An isoleucine stands out in this site on a hemerythrin domain-containing protein: it belongs to a hydrophobic helix face and meets both the first and third helices of a 90-residue minibinder. The structures here are computed, and every effect comes from a model's assessment of the predicted interface rather than from measurement.

Target: MAEQTENVVDLLQSQHEEIRRLASIVEENHGQVRKDAFDRLRELLAVHETAEEEVVHPFARRAIADGARVVDKRLEEEHEAKGVLSELDKMNPDSADFQDMFSKFHRDLEAHASHEEKEEFPRIAREATPEQLHGMAKAVKAAEAVAPTHPHQGVESPAKNLAVGPIAAIADRVRDAIGKVRSR

Starting binder: HRPLSLPEFLYELLREAYEEGLPFREFLDVIAEGVEEFRDELTPRQLALYEALIHLGEFAIETGISYEEFVEIFGRFAFGVAADEARRAQ

Predicted starting complex, target first:
């Protein structure tokens, strides 16, 4: 019941405000306070952008006027931000280089969030039906529950810890269904 | 031959279903029914991954995202999750 009233745009805007808060702490502090705020900021950004890339942007591309151009620009910004964030993650947070790079990143992050809040979120809120907004919020929450917490490039590591019991049983159900379709 | 992570395994299962002609709604229904049957045997992380597949897929159907496009969207998501899991294991 409560989840049916949750608006995905409100959720994303709330995350933008927390992102801004954490970014200000990083900008204005140093030492462990800066390090802790940066680690939380990195985690929140990775989770937030995953949800946008998997749910919000695919919807917006189709649903809003000039959606492909608007979304592609946001995706370019997100791709660049992942690279910068990865570099910052490797740096000594008390260095002058970190401060300089983070200050630029912070300005770019504010511009990016502002673009979404002005050009994308209101149009999503206007164009989506209540059912679509609800489904989008559910999809966003589901994606965020398992999203990466660091920027990443490709997959090189072997699979780990795959449980075969119930997972194999569910897969067998799918393959049985496939077999029934093919035998028709 | 190395075992796939669960996100990668779910992607391969989805792709197989699509390529073999199992309808998108039927795929999601079979997954959801299986999840309900085995819920108590799944870890919280495993359940969260199945829920992501189900909710993302239901959203795709409701908004007119095609089965083929969803395979691509979920693939990018699943491989991102797998990469993060591999990083954590180090």
């Amino acid at each position: 019941m409560a989840e049916q009233t949750e608006n995905v745009v409100d959720l994303l805007q709330s995350q933008h405000e927390e992102i801004r808060r954490l970014a200000s702490i990083v900008e204005e502090n140093h030492g462990q306070v800066r390090k802790d705020a940066f680690d939380r900021l990195r985690e929140l950004l990775a989770v937030h952008e995953t949800a946008e890339e998997e749910v919000v942007h695919p919807f917006a591309r189709r649903a809003i006027a000039d959606g492909a151009r608007v979304v592609d620009k946001r995706l370019e910004e997100e791709h660049e931000a992942k690279g910068v964030l990865s570099e910052l993650d490797k740096m000594n947070p008390d260095s002058a280089d970190f401060q300089d790079m983070f200050s630029k990143f912070h300005r770019d992050l504010e511009a990016h969030a502002s673009h979404e809040e002005k050009e994308e979120f209101p149009r999503i809120a206007r164009e989506a039906t209540p059912e679509q907004l609800h489904g989008m919020a559910k999809a966003v929450k589901a994606a965020e529950a398992v999203a990466p917490t660091h920027p990443h490039q490709g997959v090189e590591s072997p699979a780990k810890n795959l449980a075969v019991g119930p997972i194999a049983a569910i897969a067998d159900r799918v393959r049985d269904a496939i077999g029934k379709v093919r035998s028709r | 031959h190395r075992p796939l992570s669960l996100p990668e395994f779910l992607y391969e299962l989805l792709r197989e279903a699509y390529e073999e002609g199992l309808p998108f709604r039927e795929f999601l229904d079979v997954i959801a029914e299986g999840v309900e049957e085995f819920r108590d045997e799944l870890t919280p992380r495993q359940l969260a991954l199945y829920e992501a597949l189900i909710h993302l897929g239901e959203f795709a159907i409701e908004t007119g995202i095609s089965y083929e496009e969803f395979v691509e969207i979920f693939g990018r998501f699943a491989f991102g999750v797998a990469a993060d899991e591999a990083r954590r294991a180090q």

Each mutant is compared with the parent, the best design so far, and its mutations carry forward only if it replaces that parent. Mutated residues always belong to the binder.

In Glu20Trp/Asp84Met, the original helix 1 glutamate lies against target Ile178 and forms a salt bridge with Arg182, while the helix 4 aspartate touches target Pro148. Predicted affinity stands level with the parent's. Both replacements keep these neighbours, so tryptophan packing against the arginine may offset the lost charge pair.

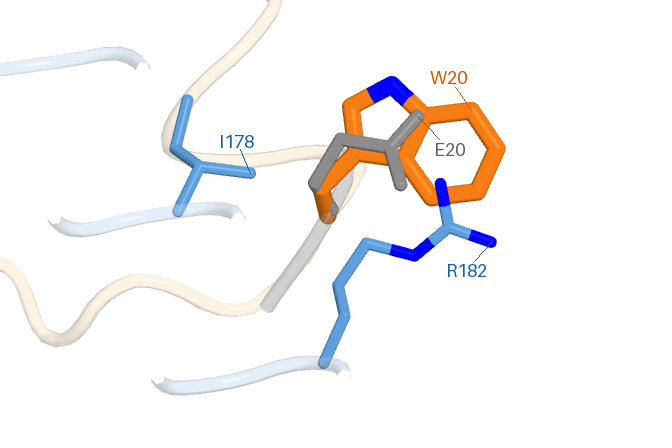
Glu20Trp is shown with the old side chain gray, the new one orange, and target Ile178 and Arg182 blue. In every panel, a dashed line is a polar contact in that particular model; the text goes by what most predictions agree on, which may be fewer bonds.

Glu20Trp/Phe59Leu pairs that tryptophan with a helix 3 mutation, where binder Phe59 spans target Val55, Phe59, Gly135, Met136 and Ala139. The mutant is predicted to bind as well as the parent. Leucine retains only Met136, but binder Glu62 and Ile65 pick up target Gln132 and Pro58, possibly compensating.

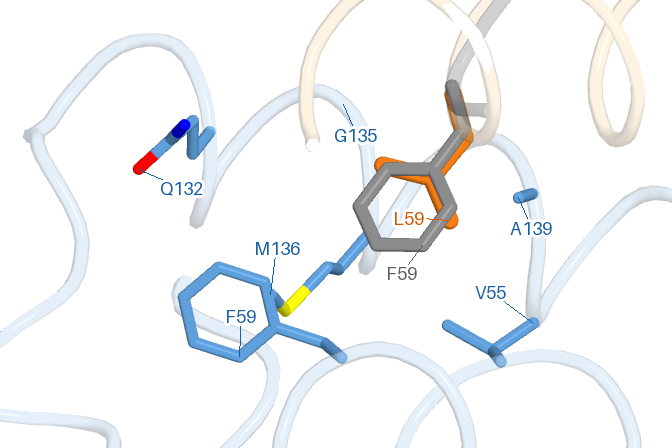
Phe59Leu is shown with target Val55, Phe59, Met136 and Ala139.

Val30Met/Gly34Ile alters helix 2, where the valine rests on target Arg173 and Val174 and the glycine grazes Ile170. The prediction is a loss of affinity. Crowding by the larger side chains is plausible, but the binder cannot be placed reliably enough to tell.

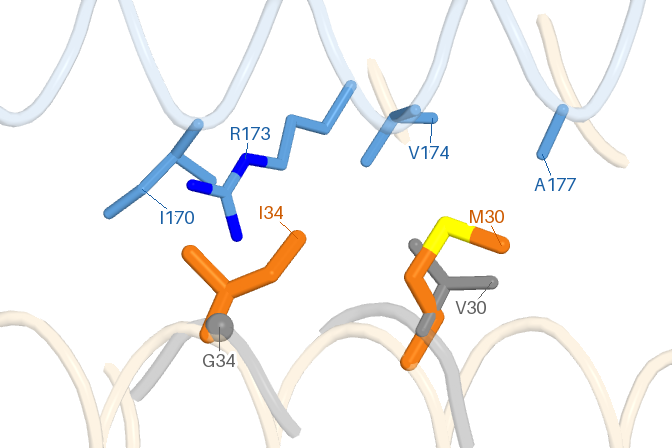
Val30Met/Gly34Ile is shown with target Ile170, Arg173, Val174 and Ala177.

Consider Phe9Leu/Glu51Asp: the helix 1 phenylalanine covers target Ile167 and Ala171, and the helix 3 glutamate just reaches Ala142. Modelled affinity is neither raised nor lowered. Both new side chains make only glancing contacts, but binder Ala17, Leu22 and Ile65 gain target Ile178, Val181 and Pro58, which may make up for the missing ring.

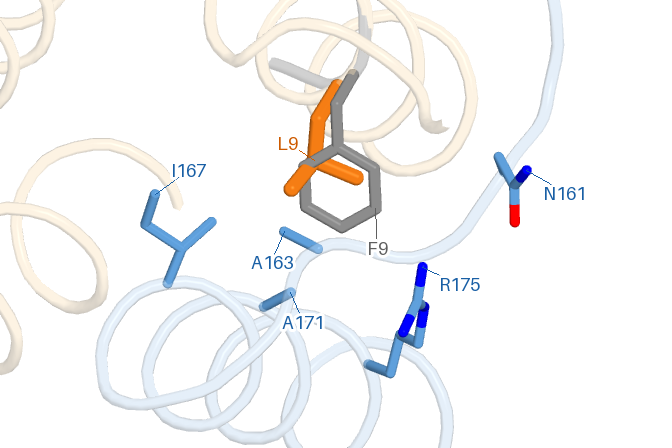
Phe9Leu appears beside target Asn161, Ile167, Ala171 and Arg175.

Glu41Ile/His55Tyr changes the residues meeting target Pro166 from helix 2 and Ala142 from helix 3. This binder is expected to rank alongside the parent. Both contacts persist, and the tyrosine also reaches target Lys138, apparently adding too little to matter.

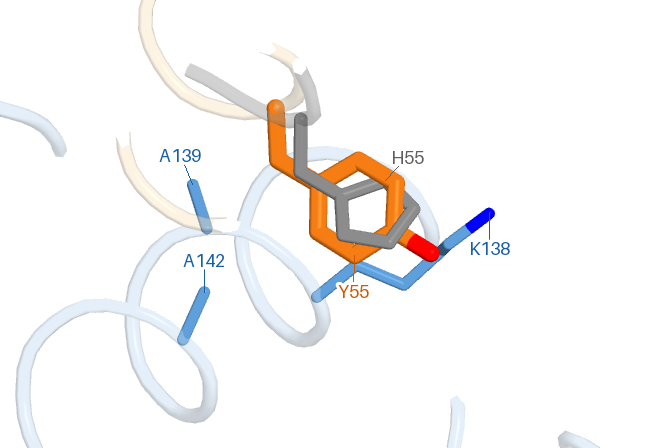
His55Tyr appears with target Lys138, Ala139 and Ala142.

Arg45Leu/Asp84Tyr removes a helix 3 charge beside target Val146 and a helix 4 charge beside Pro148. Predicted binding is on par with the parent's. Leucine keeps Val146, tyrosine finds no stable partner, and helix 3 loses contacts with target Ala139 and Ala142. Neither charge seems essential.

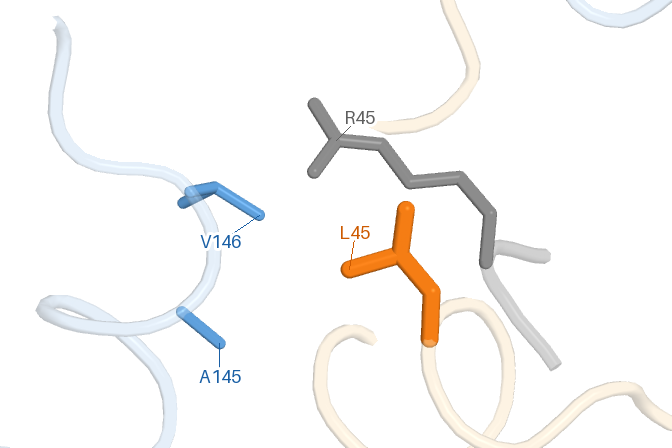
Arg45Leu is drawn with target Ala145 and Val146.

In Ile31Trp/Leu42Glu, the original helix 2 isoleucine touches target Val174 and the loop leucine touches Pro166. Computed affinity stays level with the parent's. Tryptophan reaches target Ile167 and Ile170 as binder Gln46 and Tyr50 lose them, which looks like an exchange of packing. The glutamate makes no lasting contact.

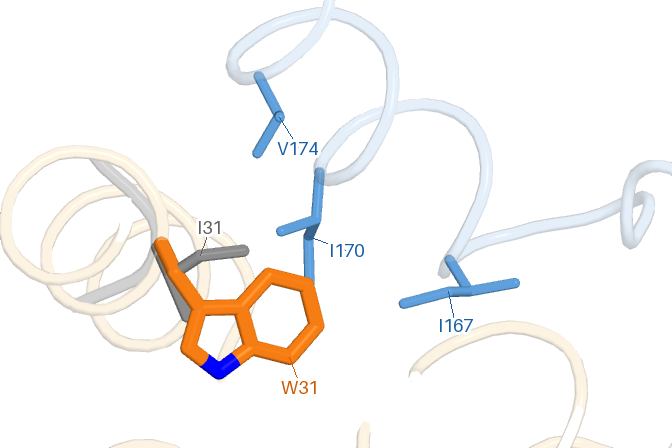
Ile31Trp is shown with target Ile167, Ile170 and Val174.

Leu6Met/Ser66Pro replaces a helix 1 leucine on target Ile167 and a loop serine with no regular target partner. This mutant is predicted to be a better binder and becomes the parent. Methionine keeps Ile167, proline brushes target Arg62, and binder Ile65 gains target Pro58. A stiffer loop or a more adaptable side chain could be responsible, since neither mutation is tested alone.

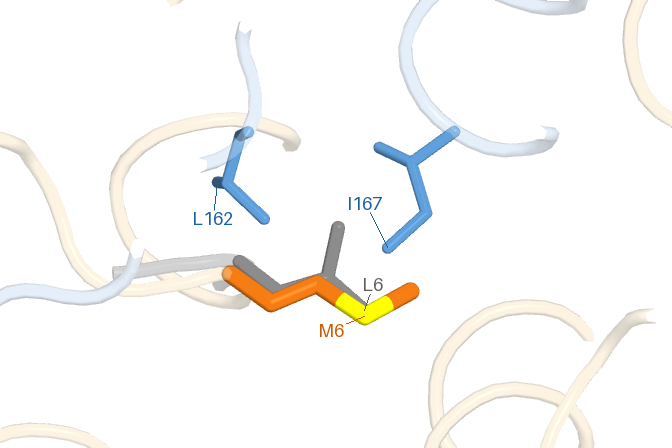
Leu6Met appears beside target Leu162 and Ile167.

For Arg45Met/His55Trp, the parent's arginine touches target Val146 and its histidine meets Lys138, Ala139 and Ala142. The prediction is no change in affinity. Methionine adds target Gly154 and Val155, and helix 4 gains contacts on that loop. Tryptophan misses Ala139, however, and binder Gly64 loses its backbone hydrogen bond to target Arg62, so the changes may cancel.

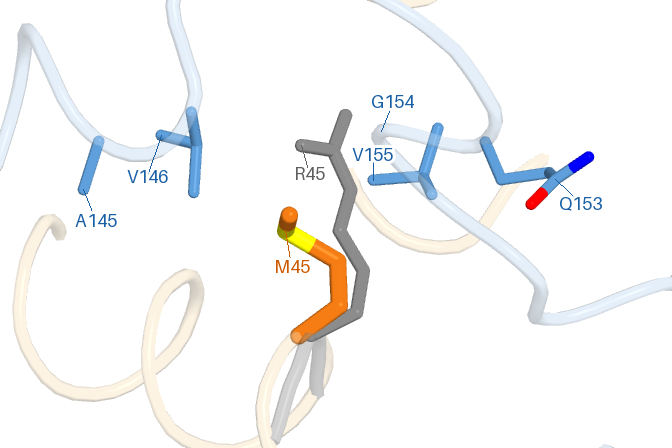
Arg45Met is drawn with target Val146, Gly154 and Val155.

Take Phe9Leu/Thr63Ala, where the phenylalanine contacts target Leu162, Ile167 and Ala171, and the helix 3 threonine contacts target Phe59 and Gln132. Predicted affinity is raised, and both mutations carry forward. Leucine touches the target only lightly and alanine keeps just Phe59, but binder Leu13, Ala17 and Leu22 gain target Arg175, Ile178 and Val181. Helix 1 may settle more closely, though similar gains bring no benefit in Phe9Leu/Glu51Asp, so neither mutation can take sole credit.

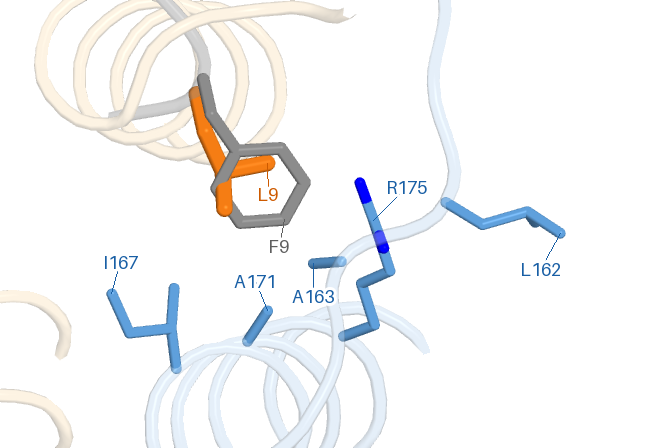
Phe9Leu is shown with target Leu162, Ile167, Ala171 and Arg175.

Gly64Glu/Arg87Leu changes the loop glycine bonded to target Arg62 and a helix 4 arginine that hydrogen-bonds to target His150. The binder is expected to rank below the parent. The backbone bond survives, while leucine touches His150 without bonding to it. That loss may be the cost, or the loop may need glycine's flexibility.

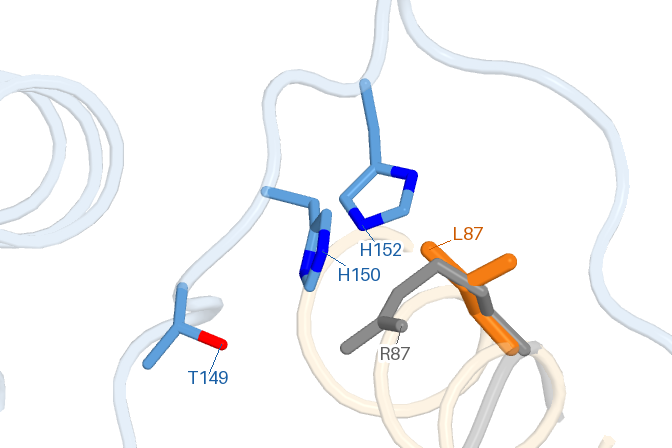
Arg87Leu appears with target Thr149, His150 and His152.

Glu62Leu replaces a helix 3 glutamate lying against target Glu131 and Gln132. Binding is predicted to be tighter, making this the new parent. Leucine keeps both neighbours and gains a backbone hydrogen bond to Gln132. It probably helps by preserving the packing while removing repulsion between nearby negative charges.

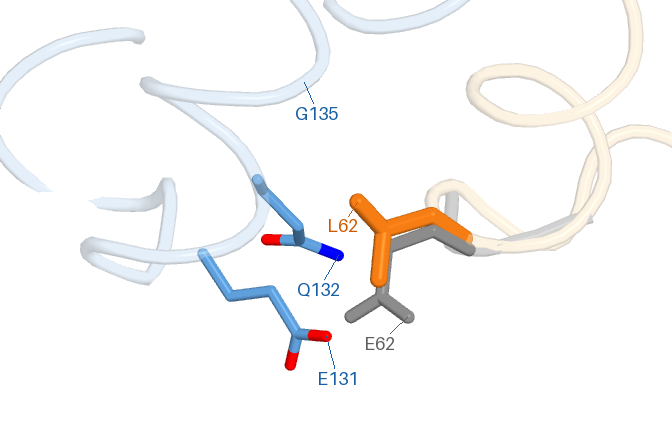
Glu62Leu is drawn with target Glu131, Gln132 and Gly135.

Glu41Arg reverses a charge beside target Pro166. Modelled affinity stands level with the parent's. Arginine touches the same proline, as glutamate and isoleucine do, suggesting a contact indifferent to charge.

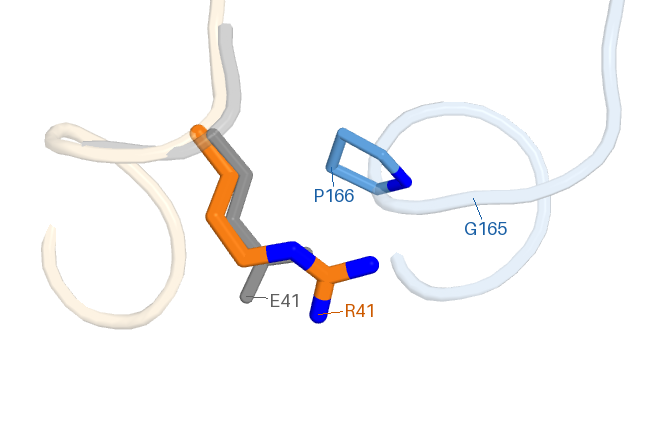
Glu41Arg appears beside target Gly165 and Pro166.

Val30Thr introduces a hydroxyl where valine meets target Arg173 and Val174. The mutant is predicted to be as good a binder as the parent. Threonine holds both contacts, probably because it closely matches valine's size and branching.

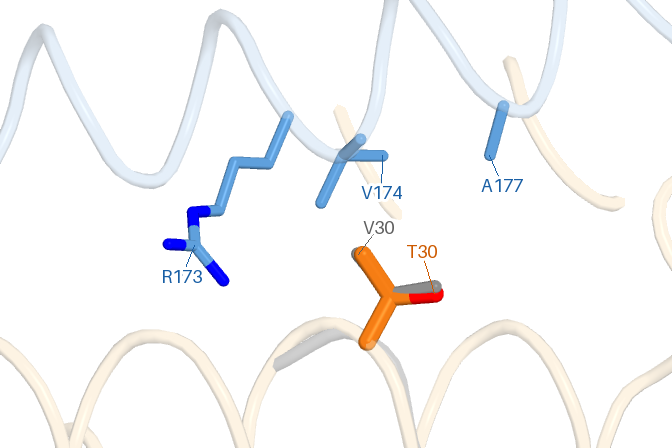
Val30Thr is shown with target Arg173, Val174 and Ala177.

Val81Arg changes a helix 4 residue that skims target Val146 and Pro148. The computed outcome is unchanged affinity. Arginine reaches target His79, binder Arg45 forms a salt bridge with target Glu156, and binder Phe77 loses target Thr50 and Ala143. The pose seems to shift without a net benefit.

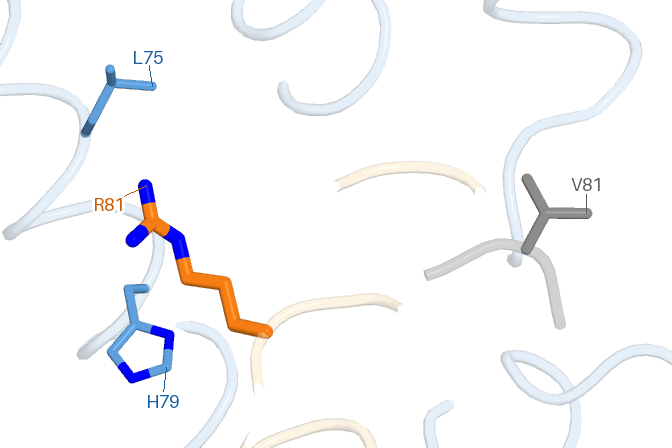
Val81Arg is shown with target Leu75 and His79, with the old binder overlaid on the new pose.

Consider Leu62Glu/Gly80Ser, replacing the leucine on target Glu131 and Gln132 and a helix 4 glycine that grazes Pro148 and His152. Predicted affinity is lowered. Serine's contacts resemble glycine's, whereas glutamate again sits near a like charge and loses the backbone bond. Given the result for Glu62Leu alone, position 62 is the likelier cause.

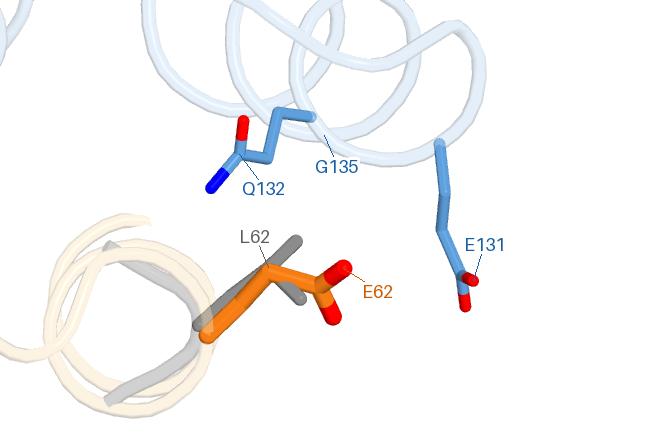
Leu62Glu appears with target Glu131, Gln132 and Gly135.

In Glu37Tyr/Phe77Trp, the parent's helix 2 glutamate pairs with target Arg173, while its helix 4 phenylalanine sits among target Thr50, Glu54, Ala143 and Val146. This binder is predicted to rank below the parent. Tyrosine touches Arg173 without a salt bridge, and tryptophan loses Ala143 and a backbone hydrogen bond to Glu54. The missing charge, the larger ring or both could be to blame.

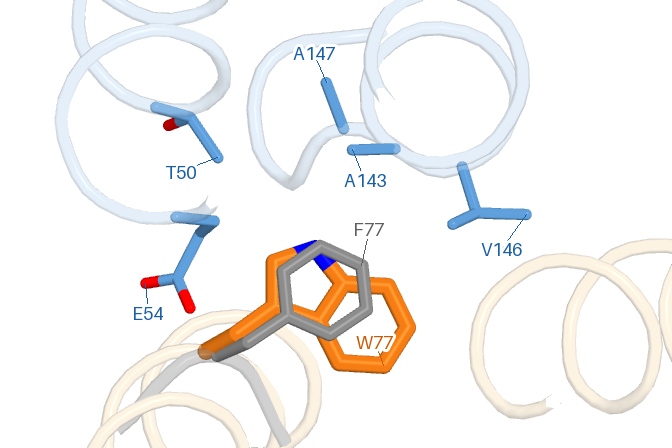
Phe77Trp is drawn with target Thr50, Glu54, Ala143 and Val146.

Phe59Val/Leu62Glu replaces the ring spanning target Val55, Phe59, Gln132, Gly135, Met136 and Ala139, along with the leucine beside Glu131. Predicted binding is far looser than the parent's. Valine reaches only Met136, and glutamate scarcely meets Gln132. The drop exceeds that of Leu62Glu/Gly80Ser, suggesting that valine adds to the damage. Leucine at 59 also keeps only Met136 yet is tolerated in an earlier parent, so lost contacts alone do not explain it; valine's poorer fit in helices may contribute.

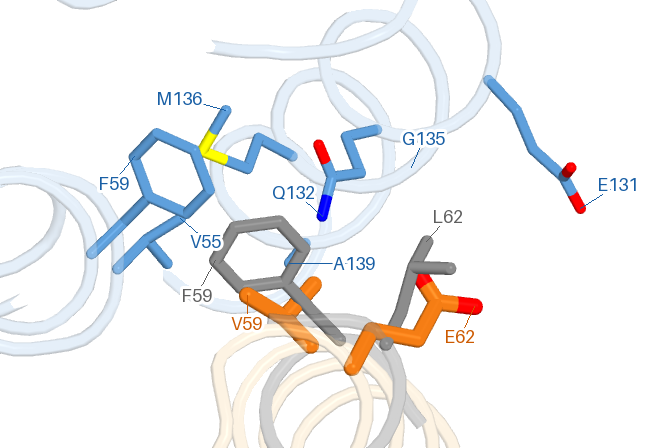
Phe59Val/Leu62Glu is shown with target Val55, Phe59, Glu131, Gln132 and Met136.

The best design overall is Leu6Met/Phe9Leu/Glu62Leu/Thr63Ala/Ser66Pro. It has a confidently modelled interface and is predicted to bind far better than the start.

Final binder: HRPLSMPELLYELLREAYEEGLPFREFLDVIAEGVEEFRDELTPRQLALYEALIHLGEFAILAGIPYEEFVEIFGRFAFGVAADEARRAQ

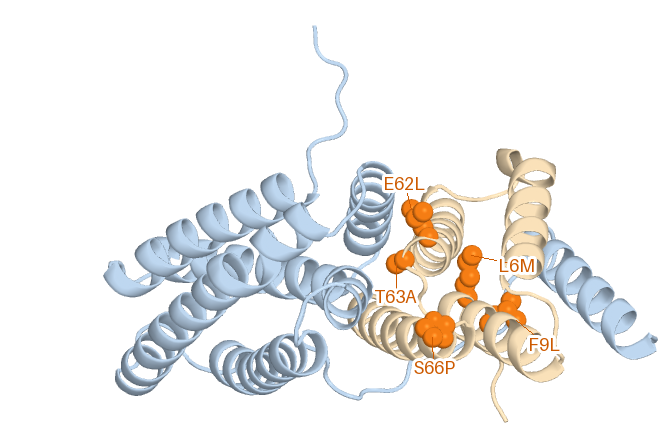
The final complex shows the target in pale blue and the binder in pale orange, with side chains that differ from the start as orange spheres.

For this target, the predictions favor hydrophobic coverage of the helix running from Pro166 to Arg182, supplied by binder Met6, Leu13, Leu22, Phe27, Val30, Ile31 and Phe38. Binder Glu16, Glu20 and Glu37 pair with the flanking arginines, though Glu20 appears replaceable. On the other helices, they favor binder Phe59 against target Met136 and its neighbours, and binder Phe77 between target Glu54 and Val146, supported by hydrogen bonds from binder Gly64 and Arg87.

The clearest single preference is for nonpolar leucine over an acid at binder position 62, facing target Glu131. Met6 with Pro66, and Leu9 with Ala63, are favored as pairs, while binder positions 41, 45 and 55 tolerate varied side chains. On the evidence of paired mutations, the predictions argue against extra bulk at 30 and 34, valine at 59, Gly64Glu/Arg87Leu and Glu37Tyr/Phe77Trp.